Researcher: Which surface of the target does the binder cover, and what are the two sequences? I have the target as a reverse transcriptase-like protein from Actinomycetes, and the binder as a 71-residue minibinder.
Target: MTDPVAGSQGRVREFVVEADGGSRGNPGPAGYGAVVLDPATGESLVEAAEYLGVVTNNVAEYRGLLAGLRAARELDPDAVVHVRMDSKLVVEQMSGRWKIKHPDMKPLAAEAARVFPPGRVTYEWIPRASNKHADRLANEAMDAGARGERWSPSGSTAELDAGGAAGRTAPGERPAQQAPRTGT
Starting binder: MPVSVSLSARYRVSEPRPPPDPDGGPPEGTVTVRLSARDLTEDRARRLLRRIARAILADDVAASRADAARQ

Structure prediction before any mutation:
Amino acid sequence: MTDPVAGSQGRVREFVVEADGGSRGNPGPAGYGAVVLDPATGESLVEAAEYLGVVTNNVAEYRGLLAGLRAARELDPDAVVHVRMDSKLVVEQMSGRWKIKHPDMKPLAAEAARVFPPGRVTYEWIPRASNKHADRLANEAMDAGARGERWSPSGSTAELDAGGAAGRTAPGERPAQQAPRTGT
Amino acid sequence: MPVSVSLSARYRVSEPRPPPDPDGGPPEGTVTVRLSARDLTEDRARRLLRRIARAILADDVAASRADAARQ
């Protein structure tokens, strides 16, 4: 995380993965959201969301982690990835500090650990207030699934509703008439 | 300008899935992905998007088999 691996000009790509899963009832109707971010610009490169049907909250968290990691790998399999999640259990288990005993999570954790070689992925616990984009995607997926629909990226407001650190327009001030003008 | 593309994928290439619930919403394992990229053409972005969706879905069968004891 601190220095590039290569001493000269092999560029090491960095991604941040934010993921969240939730279940309404635990187990209950569940979904996840995952975002792959470019930390240099704060730009969301990938958003993924899925309604999972009835699973536990922890299974949904792991499914979100897997989705984020696999997306990051397809973007660049040589990347260094920093995972941020508001699940203490997932973060501690994937960091090797807690044992993974539950049969529902053990195979998911093993798959997550195989997405990148050892040493490429770090895990950081963050409070839910700092994980709003992924949290909103998970909720949008659960809401769509409860209605018998799939999550729709074109209708998603998760990034806008999360606001803040990524440099997006704040949620409290909607610039409905002030679309940013992009130009070179 | 960023290119933004999306898709929903229901079935994995390597394994068939059970039929969806005829009375319910989208089947389990349906993932929707959006990709926003600055340095890709739309064609390359769409190819990458398909690879991302396949990668995400490739592991659903292993997780489902582990989940059988839970449900």
């Amino acid at each position: 995380m601190t220095d590039p691996v290569a001493g000269s000009q092999g560029r090491v790509r960095e991604f941040v993965v934010e993921a969240d899963g939730g279940s309404r009832g635990n187990p209950g109707p569940a979904g996840y959201g995952a975002v792959v971010l470019d930390p240099a610009t704060g730009e969301s490169l990938v958003e993924a969301a899925e309604y999972l049907g009835v699973v536990t909250n922890n299974v949904a968290e792991y499914r979100g982690l897997l989705a984020g990691l696999r997306a990051a790998r397809e973007l660049d399999p040589d990347a260094v990835v920093h995972v941020r999640m508001d699940s203490k259990l997932v973060v501690e288990q994937m960091s090797g500090r807690w044992k993974i005993k539950h049969p529902d999570m053990k195979p998911l954790a093993a798959e997550a650990a195989r997405v990148f070689p050892p040493g490429r992925v770090t895990y950081e616990w963050i409070p839910r207030a700092s994980n709003k984009h992924a949290d909103r995607l998970a909720n949008e997926a659960m809401d769509a699934g409860a209605r018998g629909e799939r999550w729709s990226p074109s209708g998603s407001t998760a990034e806008l509703d999360a606001g803040g650190a990524a440099g997006r327009t704040a949620p409290g001030e909607r610039p409905a008439q002030q679309a940013p003008r992009t130009g070179t | 300008m960023p290119v933004s593309v999306s898709l929903s994928a229901r079935y994995r290439v390597s394994e068939p899935r059970p039929p969806p619930d005829p009375d319910g919403g989208p089947p389990e394992g349906t993932v929707t992905v959006r990709l926003s990229a600055r340095d890709l053409t739309e064609d390359r972005a769409r190819r990458l998007l398909r690879r991302i969706a396949r990668a995400i879905l490739a592991d659903d069968v292993a997780a489902s088999r582990a989940d059988a004891a839970r449900q």

Modeller: It covers an exposed strand of the target, Leu45 to Tyr51, and the helices beside it, which offer Arg63, Ala67, Arg70, Ala71, Glu74 and Glu111. The binder's second strand pairs with that target strand, and its first helix lies across the target's helices. At the start, the binder's Arg34 pairs with the target's Glu47 through both backbone and charge, its Arg51 holds Glu74, and its Asp59 meets Arg70. All of this, structures and verdicts on binding alike, is computed by structure prediction; none of it is measured.

Researcher: Take the starting design as the incumbent. Suppose P26Q and E28Y, in the loop before strand 2, and A63Y and R70F, on the helix, were present. Would this binder become a poorer binder of the target?

Modeller: Yes, a far poorer one, by prediction. The model no longer places the binder reliably, so there are no new contacts to read. Beforehand, Glu28 only grazes the target's Tyr51, Leu52 and Gly53, and the other three residues have no steady contact, so the old contacts don't explain the loss. Two bulky aromatics on the helix may be hard to accommodate, but four substitutions arrive together. The starting design stays.

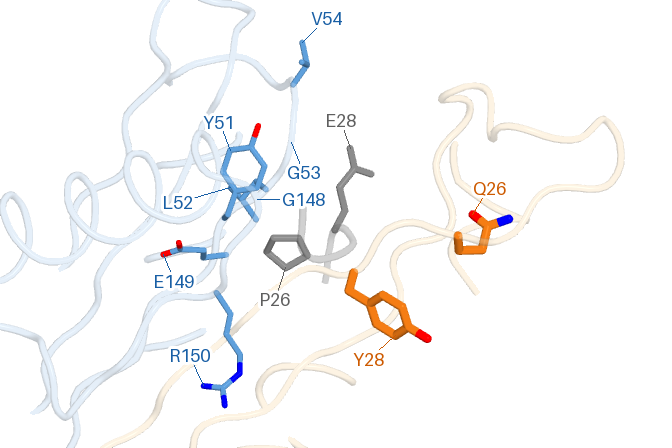
Close-up of P26Q and E28Y, old side chains in gray and new ones in orange, with the target's Tyr51, Leu52, Gly53, Val54, Gly148, Glu149 and Arg150 in blue. These views use one predicted model apiece and draw its polar contacts as dashes; some don't hold up in repeat predictions, and the text doesn't count them.

Researcher: Next, S6A on strand 1, L35F on strand 2 and A63S on the helix. Determine whether binding rises after these three.

Modeller: No, it is predicted to fall, and by a lot. Again no dependable placement emerges. In the incumbent, Ser6 packs against the target's Pro153, and Leu35 lightly touches Leu45, Val46 and Leu75. Phenylalanine is larger than leucine and may not fit there, though this step can't separate it from the other two. The incumbent is unchanged.

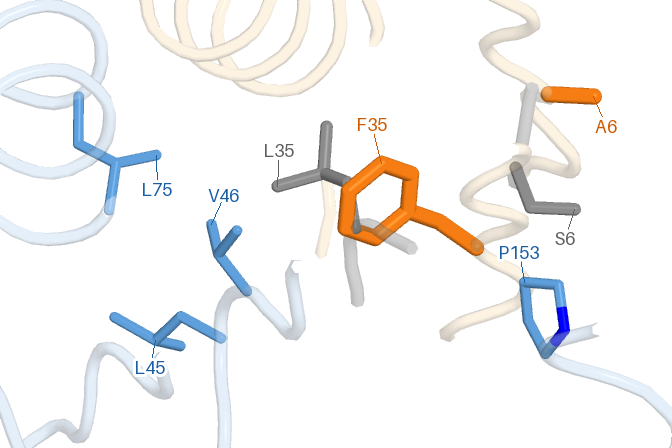
Close-up of S6A and L35F, with the target's Leu45, Val46, Leu75 and Pro153.

Researcher: Could S4R on strand 1, D21N in a loop and V31I on strand 2 weaken the interaction with the target?

Modeller: Unlikely; the predictions have it strengthening. Arg4, where serine touched nothing, now packs on the target's Glu173. Ile31 still packs on Glu50, as valine did, and Asn21 makes no steady contact, like the aspartate before it. The pose also shifts: the binder's unchanged Tyr11 now hydrogen-bonds to Glu50, and Thr30 pairs backbone to backbone with Tyr51. Arginine's charge suits an acidic neighbor, but the shift may matter as much. All three substitutions carry forward in the new incumbent.

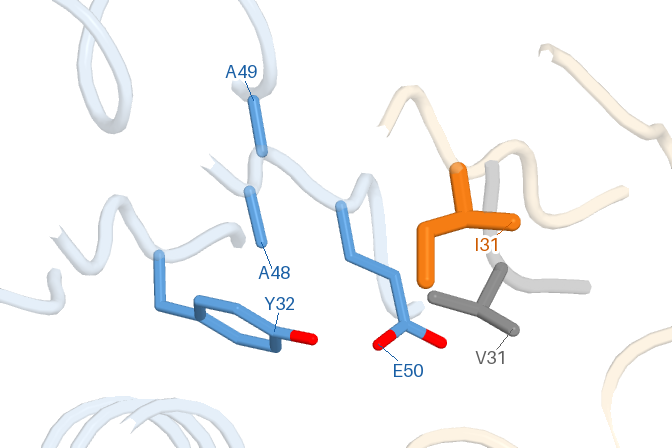
Close-up of V31I, with the target's Tyr32, Ala48, Ala49 and Glu50.

Researcher: Suppose S6L on strand 1, T30I at the start of strand 2 and R54E on the helix were present. Would this binder become a poorer binder?

Modeller: Yes, a poorer one, as modelled. Residues 6 and 54 have no steady contact before or after. Residue 30 is where contacts change: threonine's backbone pairing with the target's Tyr51 gives way to a light touch on Glu50 and Tyr51. Tyr11 also loses its hydrogen bond to Glu50. Losing those polar links plausibly costs binding, but the pose moves, so isoleucine can't be blamed alone. The incumbent keeps Ser6, Thr30 and Arg54.

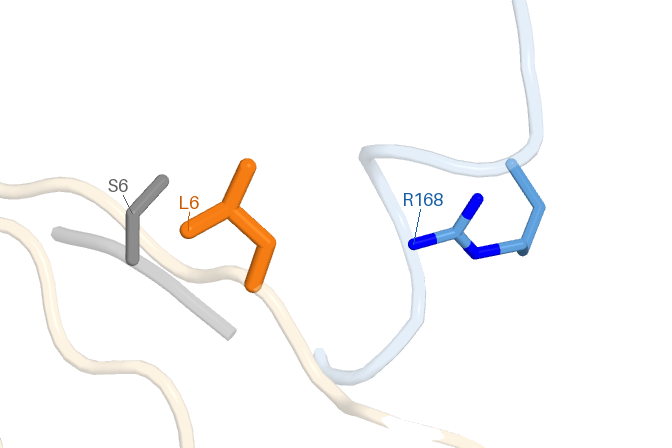
Close-up of S6L, with the target's Arg168.

Researcher: T30I comes up again, now with P27V in the neighboring loop and A62R on the helix. Determine whether binding rises.

Modeller: Yes, it is expected to rise. This time Ile30 keeps the backbone pairing with the target's Tyr51, so the substitution is compatible with that link. Val27 grazes Gly53, where proline touched nothing. Arg62 replaces an alanine without contacts and forms a salt bridge with Glu50, though it also sits near Arg63, a like charge. The binder's Asp59 gains a salt bridge with Arg63. The added charge pairing is a likely contributor, unproven with three substitutions at once. All three join the incumbent.

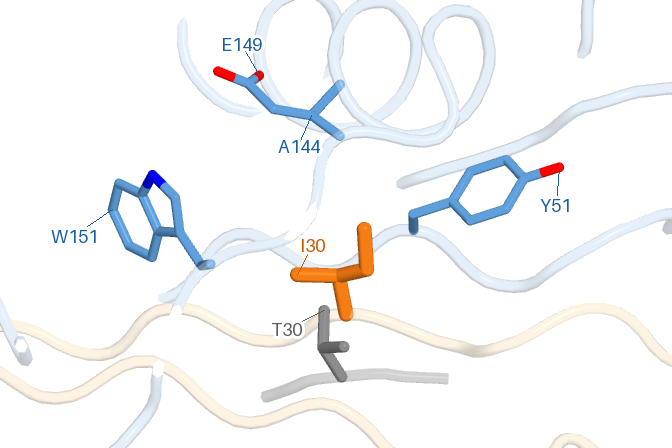
Close-up of T30I, with the target's Tyr51, Ala144, Glu149 and Trp151.

Researcher: Could L7G on strand 1, R34K on strand 2 and R51G on the helix weaken the interaction?

Modeller: Yes, it likely weakens it, and severely. Arg34 had backbone pairing with the target's Glu47 and a salt bridge with Asp161; Lys34 merely packs on Glu47. Arg51 held Glu74 by a salt bridge and a hydrogen bond to its backbone; Gly51 has no side chain to do so and just brushes it. Leu7's faint touch on Ala158 vanishes too, and Arg62 loses Glu50 as the pose shifts. The lost charge pairs are the likeliest cause, with the shares unknown. The incumbent stands.

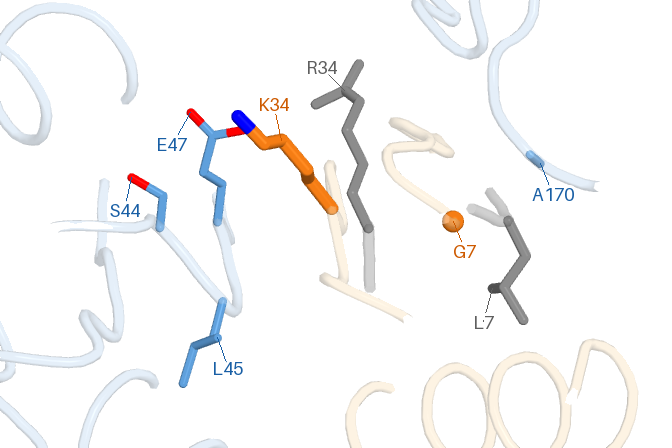
Close-up of L7G and R34K, with the target's Ser44, Leu45, Glu47 and Ala170.

Researcher: Suppose R10L on strand 1 and L48Y, L49K and R62Q on the helix were present. Would the binder become a poorer one?

Modeller: Yes, a much poorer one, according to the predictions, which find no convincing way to seat it. In the incumbent, Leu48 packs on the target's Glu74, and Arg62 bridges to Glu50. Glutamine is uncharged and can't keep that bridge, which may be part of the loss. Arg10 is an ambiguous case, packing on Arg150 despite the like charge, and Leu49 has no steady contact. Nothing carries forward.

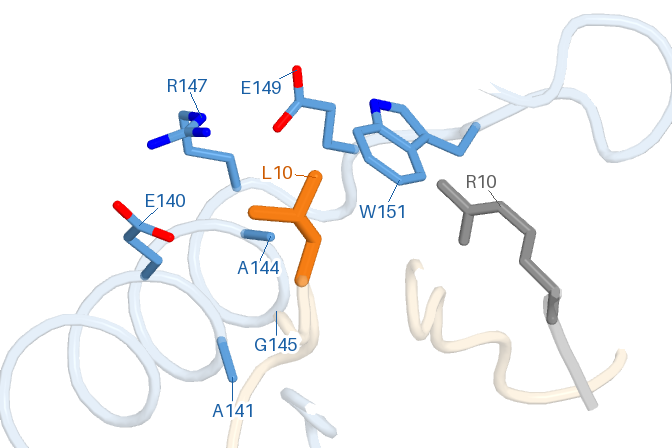
Close-up of R10L, with the target's Glu140, Ala141, Ala144, Gly145, Arg147, Glu149 and Trp151.

Researcher: Now R4Y on strand 1, L35F on strand 2, and R46S and L48F on the helix. Determine whether binding rises.

Modeller: No, it is predicted to fall sharply, with the binding pose left unresolved. Leu35 and Leu48 are both replaced by something bulkier, at spots where leucine touches Leu45, Val46 and Leu75 of the target, and Glu74, respectively. L35F now sits in two failing sets, which hints that the extra size is unwelcome. Arg46 also gives up its packing on Glu159, while Arg4 has no steady contact to lose in this incumbent. The incumbent stays.

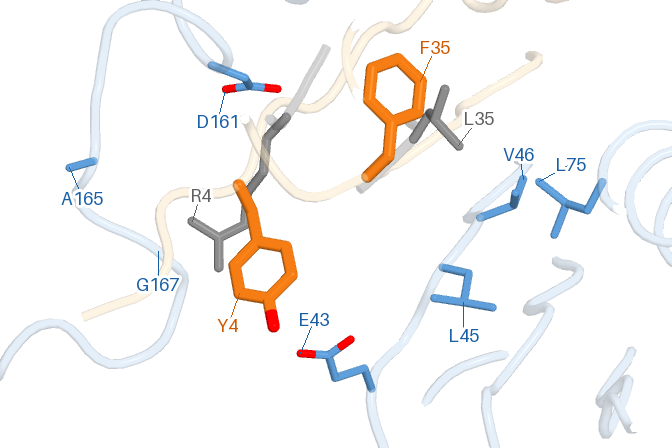
Close-up of R4Y and L35F, with the target's Glu43, Leu45, Val46, Leu75, Asp161, Ala165 and Gly167.

Researcher: Could D39I in the loop after strand 2, with R44E and I56R on the helix, weaken the interaction?

Modeller: Yes, it likely weakens it, by a wide margin; the model can't settle on a pose. Only residue 56 has a steady contact beforehand: Ile56 packs on the target's Ala67, and its backbone hydrogen-bonds to Arg70. Arginine would bring a positive charge close to Arg70, a plausible reason for the loss. Asp39 and Arg44 touch nothing steadily, so their part is unclear. The incumbent keeps all three original residues.

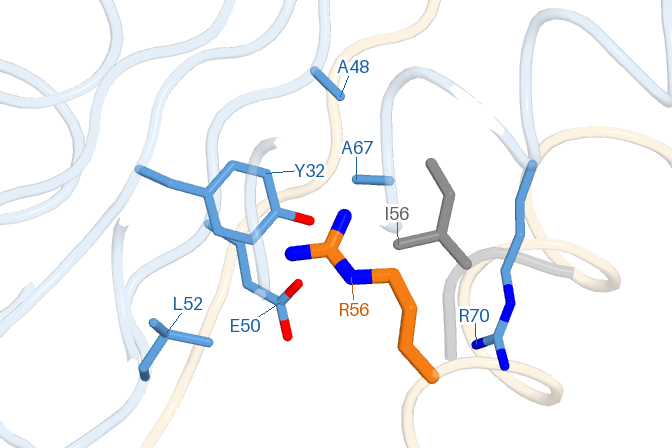
Close-up of I56R, with the target's Tyr32, Ala48, Glu50, Leu52, Ala67 and Arg70.

Researcher: Suppose R4Y on strand 1 and I30R and R34H on strand 2 were present. Would the binder become poorer?

Modeller: Yes, far poorer in the modelling, with no stable arrangement predicted. Two of the three substitutions fall on the strand that pairs with the target: Ile30 is backbone-paired with Tyr51, and Arg34 with Glu47, plus a salt bridge to Asp161. Histidine is shorter than arginine and often uncharged, so it may not replace that bridge. Arg4 again has no steady contact to lose. The incumbent is retained.

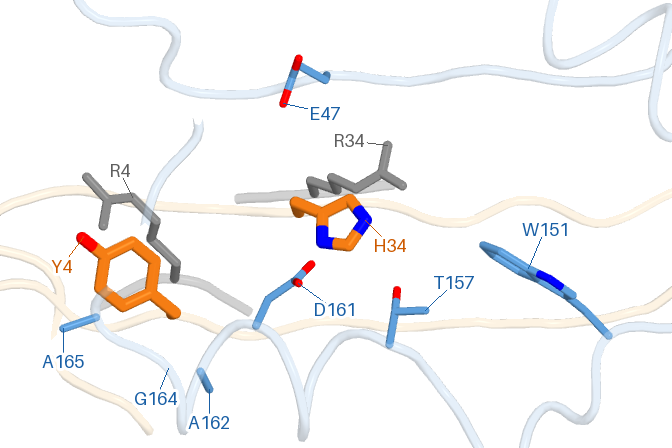
Close-up of R4Y and R34H, with the target's Glu47, Trp151, Thr157, Asp161, Ala162, Gly164 and Ala165.

Researcher: Then E28N in the loop, S36G on strand 2 and R51I on the helix. Determine whether binding rises.

Modeller: No, it is expected to fall, and heavily; the binder is no longer docked with any assurance. Arg51 bridges to the target's Glu74 and hydrogen-bonds to its backbone, and isoleucine, having no charge, can't form that bridge. That is the clearest likely loss. Ser36 is backbone-paired with Leu45, while Glu28 only skims Tyr51. The incumbent doesn't change.

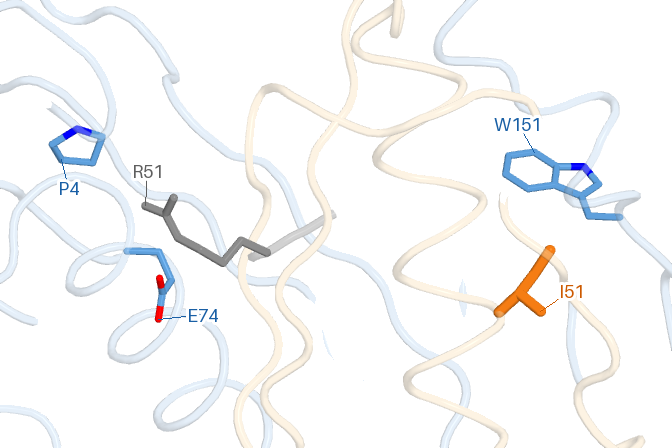
Close-up of R51I, with the target's Pro4, Glu74 and Trp151.

Researcher: Could P20S and D39E, both in loops, and I31V on strand 2 weaken the interaction?

Modeller: Yes, it likely weakens it, though the pose remains readable. Ser20 barely meets the target's Val54, which proline packed against; serine is smaller and more polar, a possible reason. Val31 still packs on Glu50, just as isoleucine did, so contacts alone don't show a cost there. Residue 39 touches nothing steadily either way. The pose shifts, and Arg62 stops packing on Arg63. The incumbent keeps Pro20, Ile31 and Asp39.

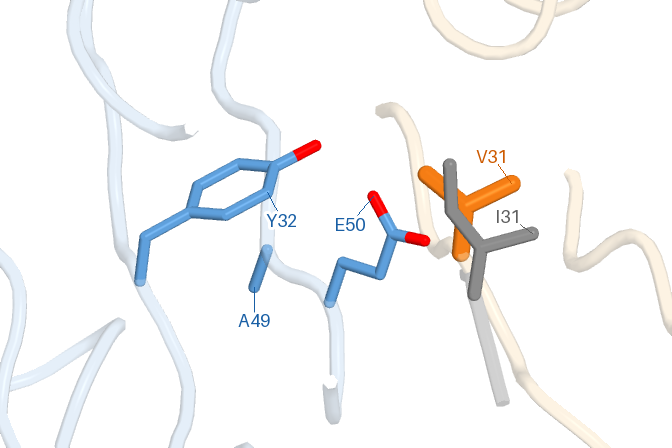
Close-up of I31V, with the target's Tyr32, Ala49 and Glu50.

Researcher: Suppose E15V and P22M in loops, and D60S and A66R on the helix, were present. Would this binder become a poorer binder of the target?

Modeller: No, a better one, by prediction. Asp60 sat near the target's Glu111, negative beside negative; Ser60 instead hydrogen-bonds to Glu50 and Arg63. Arg66, replacing an alanine without steady contact, packs on Pro107 and forms a salt bridge with Glu111. Easing one charge clash while answering the same glutamate with a positive charge is a sensible explanation, though the pose shifts too. Asp59 trades its bridge to Arg63 for packing on Leu66. Val15 and Met22 have no steady contact. All four substitutions enter the incumbent.

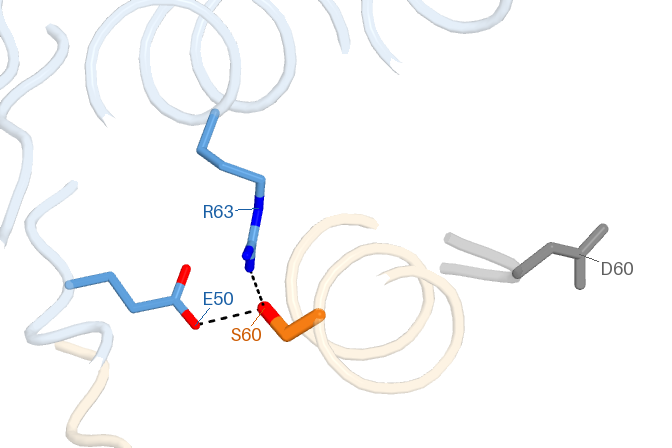
Close-up of D60S, with the target's Glu50 and Arg63.

Researcher: Now L7F on strand 1, R12E and E28Y in loops, and A63D on the helix. Determine whether binding rises.

Modeller: No, it is predicted to fall a long way. Asp63 does gain a salt bridge with the target's Arg63, and Arg4 gains one with Glu43. Against that, Tyr11 loses Glu50, and Ile30 loses its backbone pairing with Tyr51 as the pose shifts. Tyr28 gives up glutamate's light touch on Tyr51, and residues 7 and 12 have no steady contact before or after. The new bridges apparently don't repay what is lost along the strands. The incumbent holds.

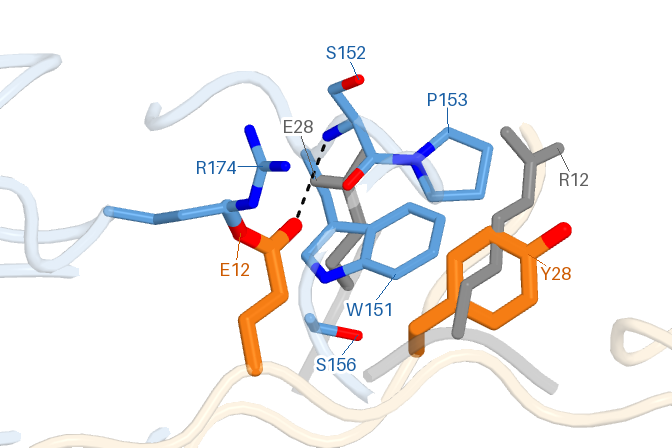
Close-up of R12E and E28Y, with the target's Trp151, Ser152, Pro153, Ser156 and Arg174.

Researcher: Could L7I and R10M on strand 1, with R50L and A53S on the helix, weaken the interaction?

Modeller: Yes, it likely weakens it. Met10 packs on the target's Trp151, where arginine had no steady contact, and the shifted pose lets Val15 pack on Tyr51 and Gly53. But Tyr11 loses both its hydrogen bond to Glu50 and its packing there, and Ile30 stops packing on Tyr51. The losses may outweigh the gains; residues 7, 50 and 53 touch nothing steadily in either design. The incumbent remains.

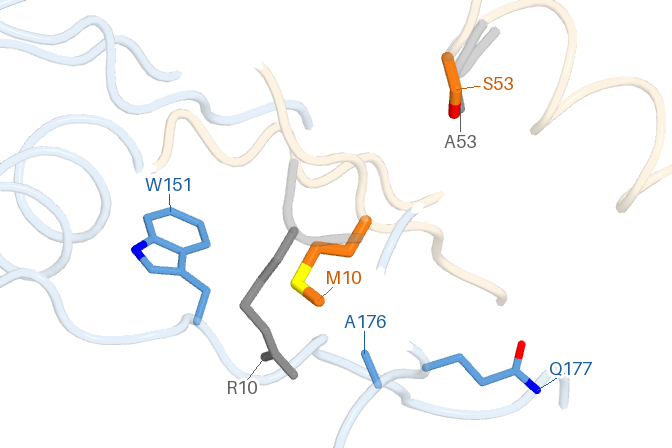
Close-up of R10M and A53S, with the target's Trp151, Ala176 and Gln177.

Researcher: Which design is the overall best, then?

Modeller: The one that took in E15V, P22M, D60S and A66R, on top of S4R, D21N, V31I, P27V, T30I and A62R. It is predicted to bind far better than the starting design.
Final binder: MPVRVSLSARYRVSVPRPPPNMDGGPVEGIITVRLSARDLTEDRARRLLRRIARAILADSVRASRRDAARQ

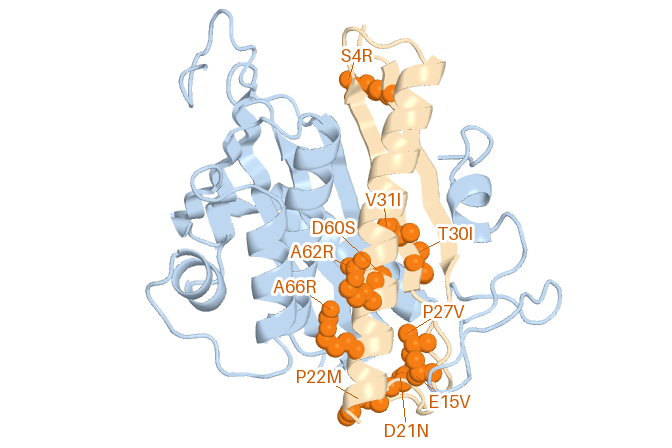
The whole final complex, target in pale blue and binder in pale orange, with the side chains that differ from the start as orange spheres.

Researcher: What does this target want from a binder?

Modeller: The predictions favor a strand paired with the target's Leu45 to Tyr51, through binder residues 30, 32, 34 and 36. Isoleucine serves at 30 when the pairing survives. Arginine suits 34, beside Glu47; sets with lysine or histidine there fare far worse. Leucine looks safer than phenylalanine at 35. Tyr11 is worth protecting: whenever its hydrogen bond to Glu50 disappears, the design is poorer.

On the helix, keep Arg51 for Glu74, since sets with glycine or isoleucine there do badly. Keep Leu48 and Ile56 as modest greasy contacts; larger aromatics at 48 and a charge at 56 both come with heavy losses. Asp59 answers Arg70, Ser60 reaches Glu50 and Arg63, and Arg66 answers Glu111. Arg62 is less certain: it arrives in a better design, but ends up near Arg70, a like charge.

Avoid negative charge facing Glu111, and be wary of changing Ala63 or Glu28, where every set tried fares far worse for reasons the contacts don't show. Most of these lessons come from substitutions made together, so each is a lead to test singly.